Q: What surface of the target does this binder cover?

A: A mostly helical face of a fungal HCP-like protein, where the 65-residue minibinder lies along hydrophobic and aromatic side chains bordered by charged ones.

Q: Here is the target: MWGLALRHGWGCPPDEKKAFGWLRRAAETAVEDLEAVREGEEIGAVKTELVMAIYEVGQSFFHGWGVASDKKMAVSYYLVGARLGDLESQQELGYCYANGKGCKKDLKESAKWYRAAVAQGASNVGLAWIYKEKYN

And the starting binder: SLSLSGMKEEEKDILLVLVELNVKYGKKHGMSEKEVNEAVDEIFPNQPDLRRRGKEIVKRVYAEQ

The two are predicted to dock like this:
Amino acid sequence: MWGLALRHGWGCPPDEKKAFGWLRRAAETAVEDLEAVREGEEIGAVKTELVMAIYEVGQSFFHGWGVASDKKMAVSYYLVGARLGDLESQQELGYCYANGKGCKKDLKESAKWYRAAVAQGASNVGLAWIYKEKYN
Amino acid sequence: SLSLSGMKEEEKDILLVLVELNVKYGKKHGMSEKEVNEAVDEIFPNQPDLRRRGKEIVKRVYAEQ
Repeated sequence: MWGLALRHGWGCPPDEKKAFGWLRRAAETAVEDLEAVREGEEIGAVKTELVMAIYEVGQSFFHGWGVASDKKMAVSYYLVGARLGDLESQQELGYCYANGKGCKKDLKESAKWYRAAVAQGASNVGLAWIYKEKYN
Repeated sequence: SLSLSGMKEEEKDILLVLVELNVKYGKKHGMSEKEVNEAVDEIFPNQPDLRRRGKEIVKRVYAEQ
């Protein structure tokens, strides 16, 4: 929810302090889950919500929703999400590396992340190239 | 580390990576070290370990040029 509010940017001018606002809400969610976990409840849910928030903030920086567009920040967020196994972050990171968005174009890195996403059930339409030997 | 009594070290490490990204972003856009330290206090009001580690990140980033 709070990641969606940041993504929509309703009436809010872009500013540098909004990035800290979303981090505060993500940390509050993680802390609240910790304080509620005292009867043997799994804390995997905290990781899932945090991963979703990371992806959503990456989207906001990529598109300039609620913040000034900053594709380098978007790629940094997608990388964190992708390393945590988030399928959507892996797809976005694959796209960014394939097209040099927020990073230097790198087809080996792109193919790596697309393969990770496809291994988790993402569509492989148009992606036969990611399995070529030269992109290993 | 993984702990049944609280947030896993892995999750703490992730939050601190995100703190560093935002501290660098804030410095780039003209936020003072004082303003960013205050933001760290607001992010971790009840987590003294994360607050301390976050402020260490701020000090390091603002010492760089």

Where do the answers come from?

A: Both the structures and the effects on binding are computed predictions, not measurements. Each variant is compared with the baseline, the best design so far.

Q: Briefly: E11Q, L21E and F44R together, and binding?

A: They impair it, by prediction. Binder Leu21 rests on target Ser76 and Tyr77, and binder Phe44 on target Ala27, while binder Glu11 only grazes the surface. The variant has no reliable bound model. Putting charges at hydrophobic contacts may be the cost, but no change is isolated.

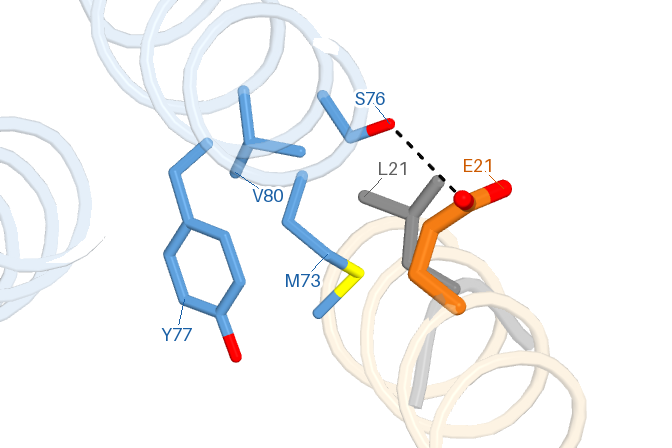
L21E near target Met73, Ser76, Tyr77 and Val80, with the old side chain gray, the new one orange and target residues blue. The close-ups each come from a single predicted structure, whose polar contacts are dashed; the description keeps to bonds found in a majority of the models.

Q: What happens to binding in the E11D, Y25R, M31E variant?

A: It likely goes down sharply. Binder Tyr25 lies against target Glu16, Ala19, Phe61 and Met73, and binder Met31 against target Phe20. Charged replacements probably suit this largely nonpolar patch poorly, though the variant's placement is uncertain and shortening binder Glu11 could also matter.

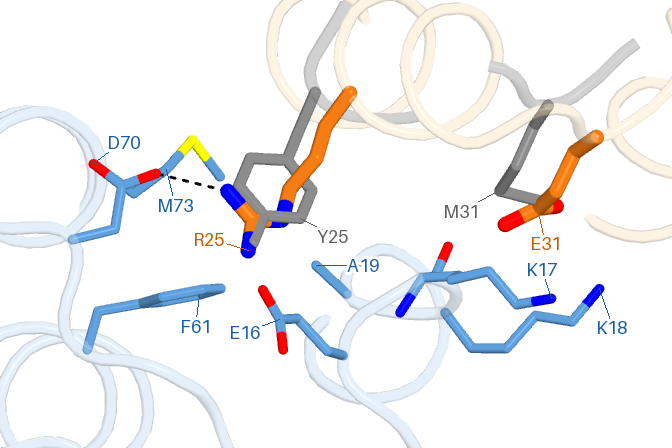
Y25R and M31E near target Glu16, Ala19, Phe61 and Met73.

Q: Does N22L do anything to binding at all?

A: Yes, it greatly weakens predicted binding. Binder Asn22 fits against target Ala19, Phe20 and Leu23 and hydrogen-bonds to target Tyr77. Leucine is similar in size, but its side chain cannot make that bond. That is a plausible cause, although no dependable complex emerges to confirm it.

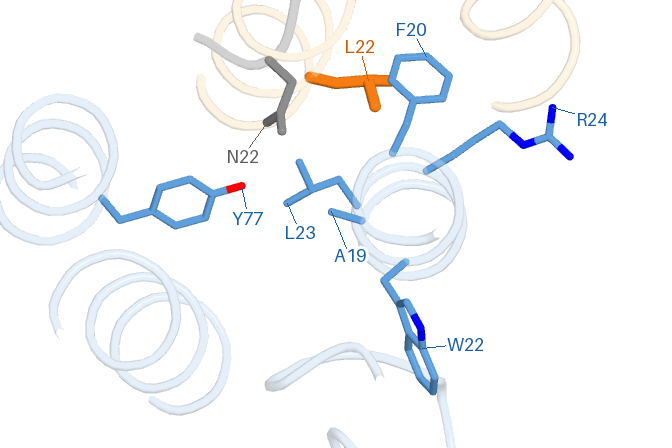
N22L among target Ala19, Phe20, Leu23 and Tyr77.

Q: Is L18Y harmful or helpful?

A: Harmful, the prediction says. Binder Leu18 nestles among target Leu23, Ile54, Tyr77 and Val80. Where the tyrosine would settle is unclear, but its larger ring and polar hydroxyl may fit this hydrophobic hollow badly.

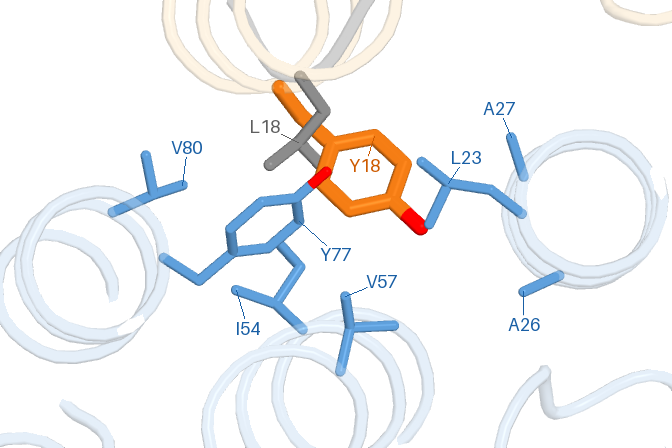
L18Y among target Leu23, Ile54, Tyr77 and Val80.

Q: Briefly: L15K, N22D and V36L, and binding?

A: They are expected to impair it. Binder Leu15 touches target Ala27, and binder Val36, on the second helix, touches target Phe20. The changes add bulk at 36 and charge at both 15 and the hydrogen-bonding position 22. With no trustworthy structure and three changes together, the cause stays open.

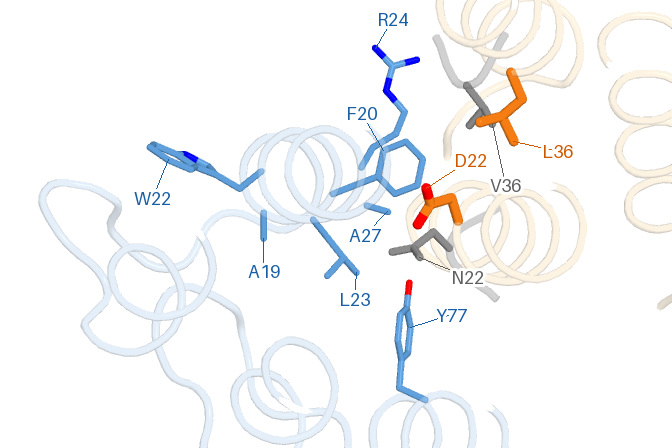
N22D and V36L near target Ala19, Phe20, Leu23 and Tyr77.

Q: What happens to binding with K12Y, I14T and K24R?

A: It likely goes up, and this variant becomes the baseline. Binder Lys12 has no lasting contact, whereas tyrosine there reaches target Leu34. Binder Ile14 sits on target Leu50 and Leu84; the smaller threonine only brushes target Ile54, Val80 and Leu84. Binder position 24 has no steady partner either way. The new aromatic contact may help, but all three changes carry forward without individual credit.

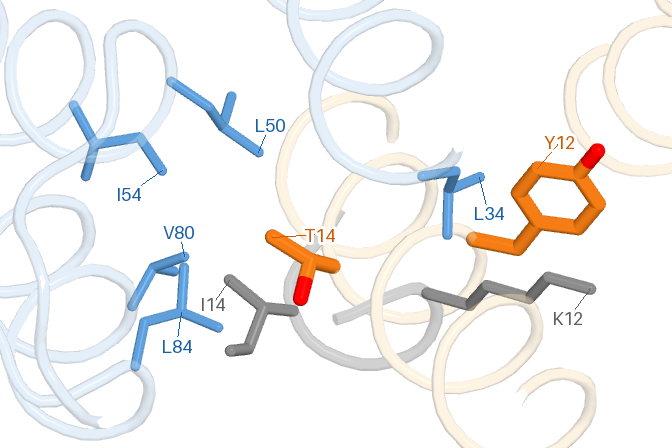
I14T and K12Y near target Leu34, Leu50, Ile54, Val80 and Leu84.

Q: Does G26N do anything to binding?

A: Yes, it weakens it in the model. Binder Gly26 just grazes target Glu16. Asparagine reaches target Phe20, but binder Met31 loses that ring and binder Asn22 loses target Ala19. A side chain here seems to crowd its neighbours.

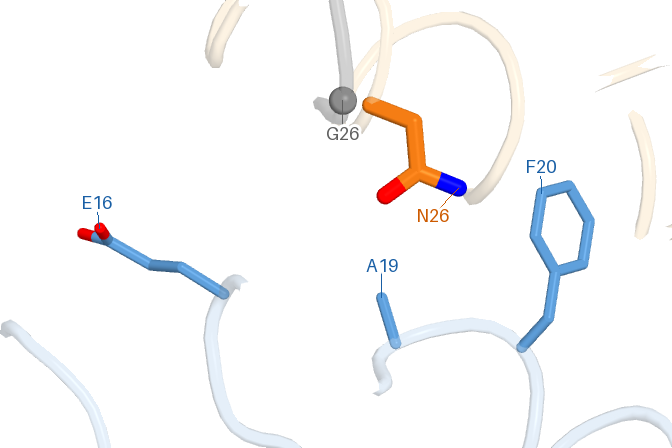
G26N beside target Glu16, Ala19 and Phe20.

Q: Is M31H harmful or helpful?

A: Very harmful, by prediction. Binder Met31, in the loop after the first helix, leans on target Glu16 and Phe20. Histidine keeps both and adds a hydrogen bond to that glutamate's backbone, but binder Asn22 slips off target Ala19. The bond apparently cannot replace methionine's flexible, nonpolar fit.

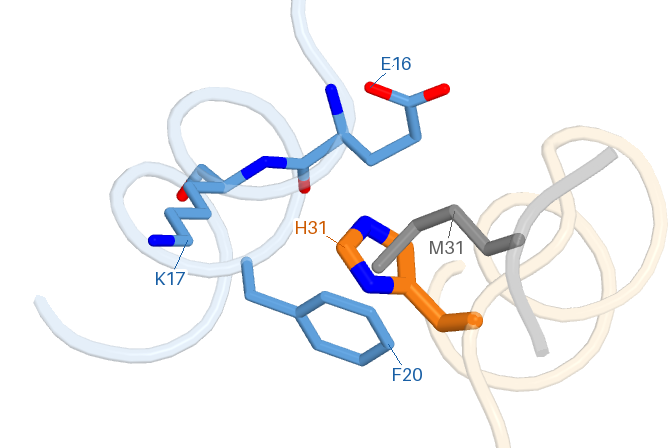
M31H beside target Glu16, Lys17 and Phe20.

Q: Briefly: L21I, N22P and V36A, and binding?

A: They impair predicted binding severely, leaving no convincing bound arrangement. Proline removes the hydrogen bond to target Tyr77 and tends to disrupt helices. Isoleucine changes the shape facing target Ser76 and Tyr77, and alanine offers target Phe20 less surface. Any of these could contribute.

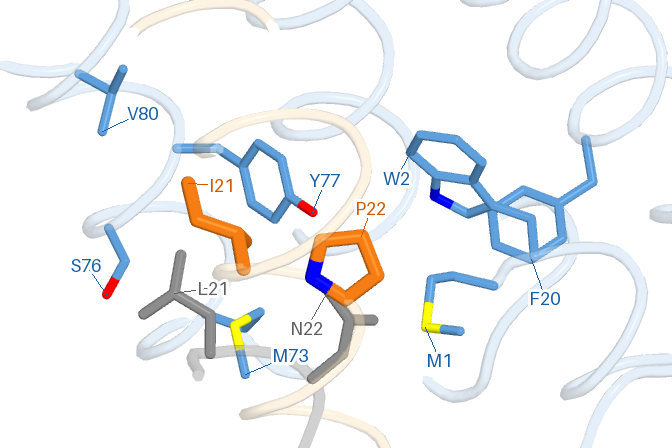
N22P and L21I near target Phe20, Met73, Ser76 and Tyr77.

Q: What happens to binding in the H29N variant?

A: It likely goes down. Binder His29 rests against target Glu16, and so does asparagine, so the contacts do not explain the predicted loss.

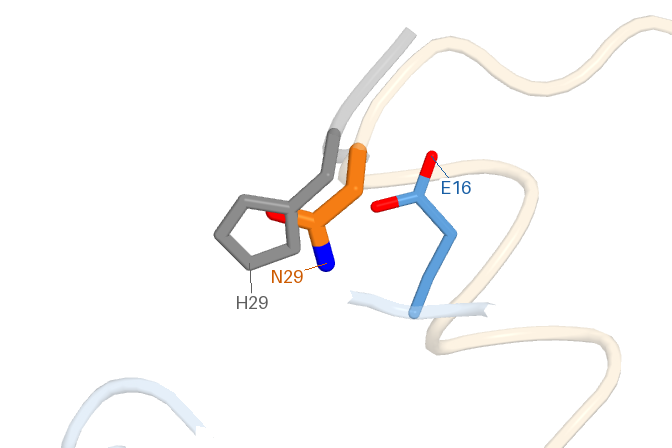
H29N beside target Glu16.

Q: Does L21Y do anything to binding at all?

A: Yes, it is predicted to weaken it greatly. Binder Leu21 covers target Ser76 and Tyr77, whereas tyrosine meets target Met73 and Ser76. Binder Asn22 also loses target Ala19. The larger ring may unsettle this closely fitted stretch of helix.

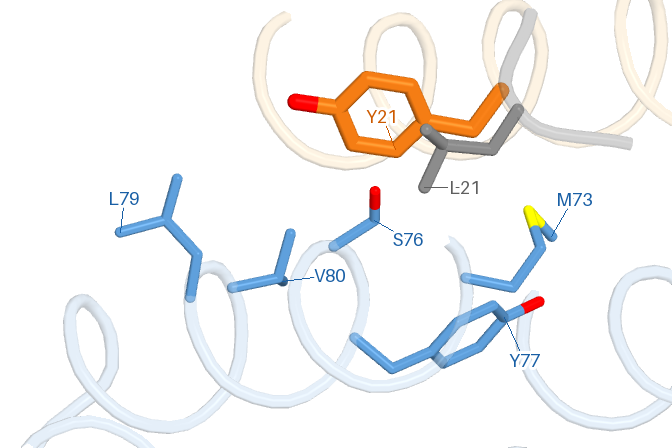
L21Y near target Met73, Ser76 and Tyr77.

Q: Is M7Q harmful or helpful?

A: Very helpful, according to the prediction, and it joins the baseline. Binder Met7, early in the first helix, touches target Ile43, as does glutamine. A polar side chain may suit this edge of the interface, but the contacts do not account for so large a gain.

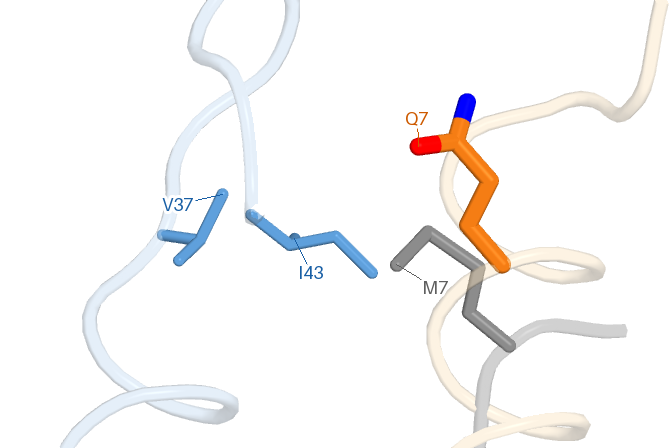
M7Q near target Val37 and Ile43.

Q: Briefly: Q7S, E11Y and L15Y, and binding?

A: They impair it badly in the model, despite new contacts. Binder Tyr11 keeps glutamate's partners, target Leu34 and Lys47, and adds target Ile43, Val46 and Leu50. Binder Tyr15 trades target Ala27 for Ala30 and Val31, hydrogen-bonding to the latter's backbone, and binder Leu4 gains target Leu84. However, binder Ser7 scarcely reaches target Ile43, and binder Tyr25 loses target Asp15. The rings may shift the helix, or losing glutamine may be costly.

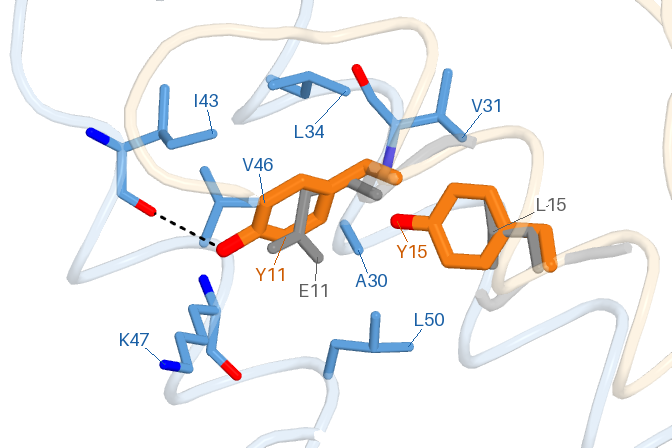
L15Y and E11Y near target Ala30, Val31, Leu34, Ile43, Lys47 and Leu50.

Q: What happens to binding in the V19F variant?

A: It likely falls steeply. Binder Val19 touches target Leu23, and phenylalanine adds target Phe20. Yet binder Thr14, Asn22 and Tyr25 lose target Leu50, Ala19 and Asp15, respectively. Such scattered losses suggest that the ring wedges the helix out of place.

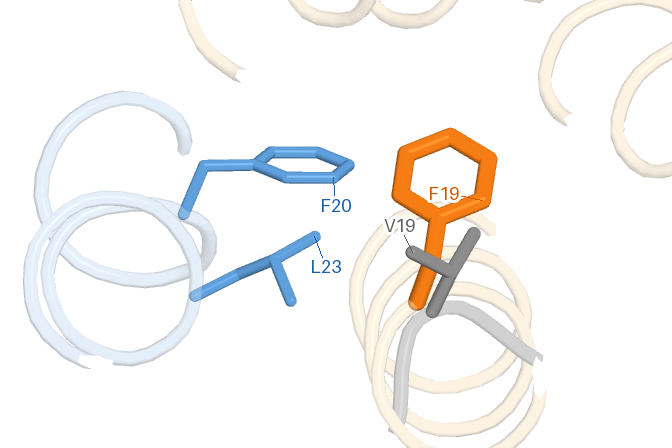
V19F beside target Phe20 and Leu23.

Q: Does H29R do anything to binding?

A: Yes, it weakens computed binding. Arginine keeps histidine's contact with target Glu16 and adds a salt bridge to it, while binder Tyr25 loses target Asp15. Surface charge pairs often gain little because water competes for them. Since asparagine also fares worse here, histidine's shape may matter.

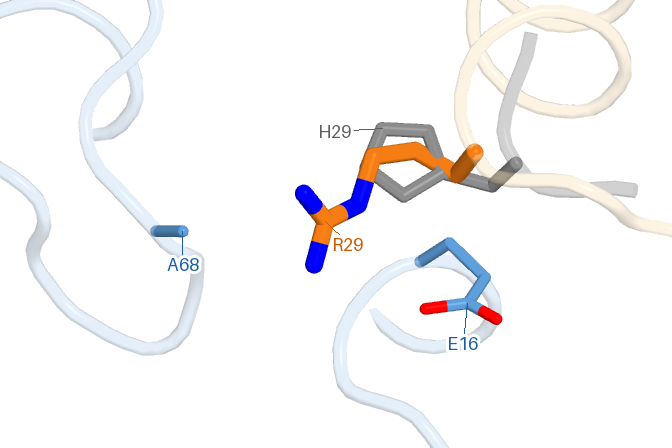
H29R near target Glu16 and Ala68.

Q: Is Y12D harmful or helpful?

A: Very harmful, as modelled. Binder Tyr12 lies on target Leu34, and with aspartate the binder cannot be placed reliably. A short, charged side chain probably covers that leucine poorly, and nearby target Glu35 may repel it.

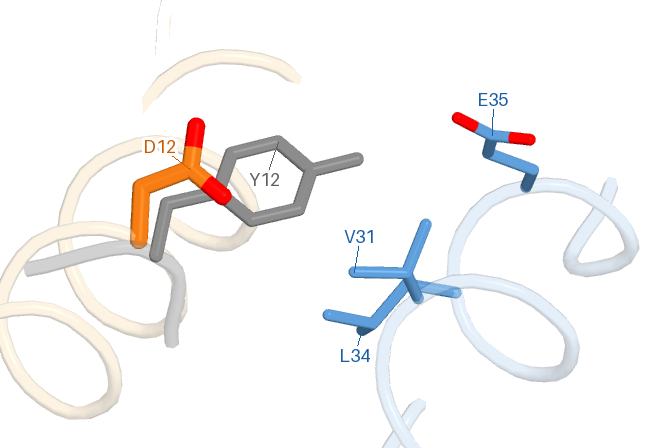
Y12D, laid onto the earlier design's pose, near target Val31, Leu34 and Glu35.

Q: Briefly: E11I and binding?

A: It improves predicted binding and is kept. Binder Glu11 touches target Leu34 and Lys47; isoleucine retains these and adds target Ile43 and Leu50. Binder Glu10 gains a salt bridge to target Lys47, and binder Glu10 and Thr14 both pick up target Leu84, though binder Val23 loses target Phe20. A compact hydrophobic side chain seems to suit this mostly nonpolar patch.

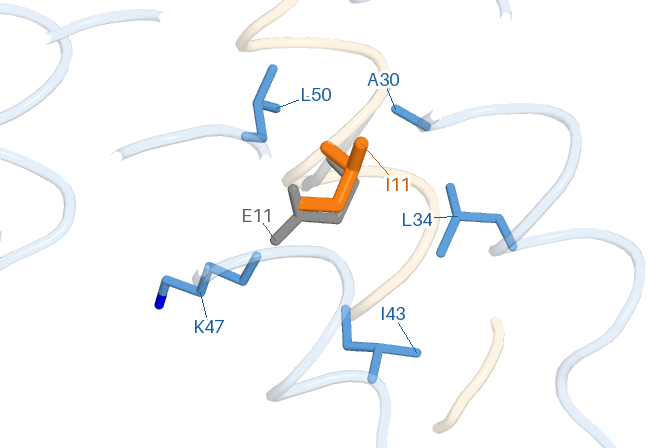
E11I among target Ala30, Leu34, Ile43, Lys47 and Leu50.

Q: Which design ranks best overall?

A: The one carrying M7Q, E11I, K12Y, I14T and K24R. It is predicted to bind far better than the start, and its interface is modelled with confidence.

Its sequence is: SLSLSGQKEEIYDTLLVLVELNVRYGKKHGMSEKEVNEAVDEIFPNQPDLRRRGKEIVKRVYAEQ

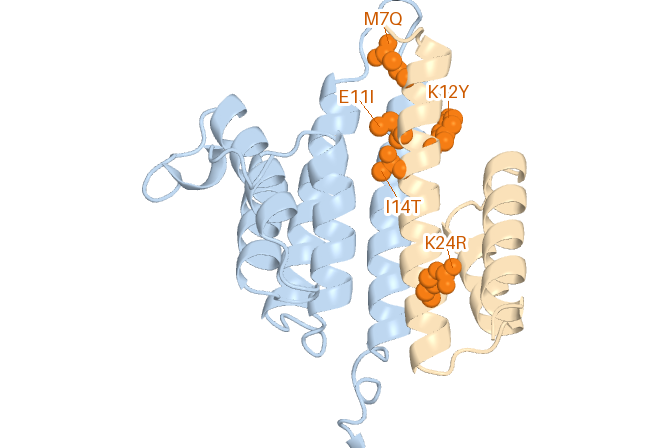
The final complex, target pale blue and binder pale orange, with side chains that differ from the start as orange spheres.

Q: What does this target want from a binder?

A: The predictions favor a closely fitted first helix. Binder Ile11, Leu15, Leu18, Val19 and Leu21 supply medium-sized aliphatic side chains to a strip that includes target Leu23, Leu34, Leu50, Ile54 and Tyr77. Among them, binder Asn22 provides an amide to hydrogen-bond with target Tyr77. Aromatic rings fit toward the ends, with binder Tyr12 on target Leu34 and binder Tyr25 on target Phe61 and Met73.

Around that core, they favor binder Gln7, Gly26 and His29, with nonpolar binder Met31, Val36, Ala39 and Ile43 surrounding target Phe20. Binder Glu10, Lys28 and Glu42 form modelled salt bridges to target Lys47, Asp70 and Arg24, respectively, though no variant tests them directly. Binder positions 15, 25 and 36 change only in combinations, so their preferences are less certain.

The predictions disfavor large rings at binder positions 18, 19 and 21, replacing Asn22, histidine at 31, and charge at hydrophobic contacts, as with aspartate at 12. An added contact, hydrogen bond or salt bridge is worth judging by what the rest of the interface gives up for it.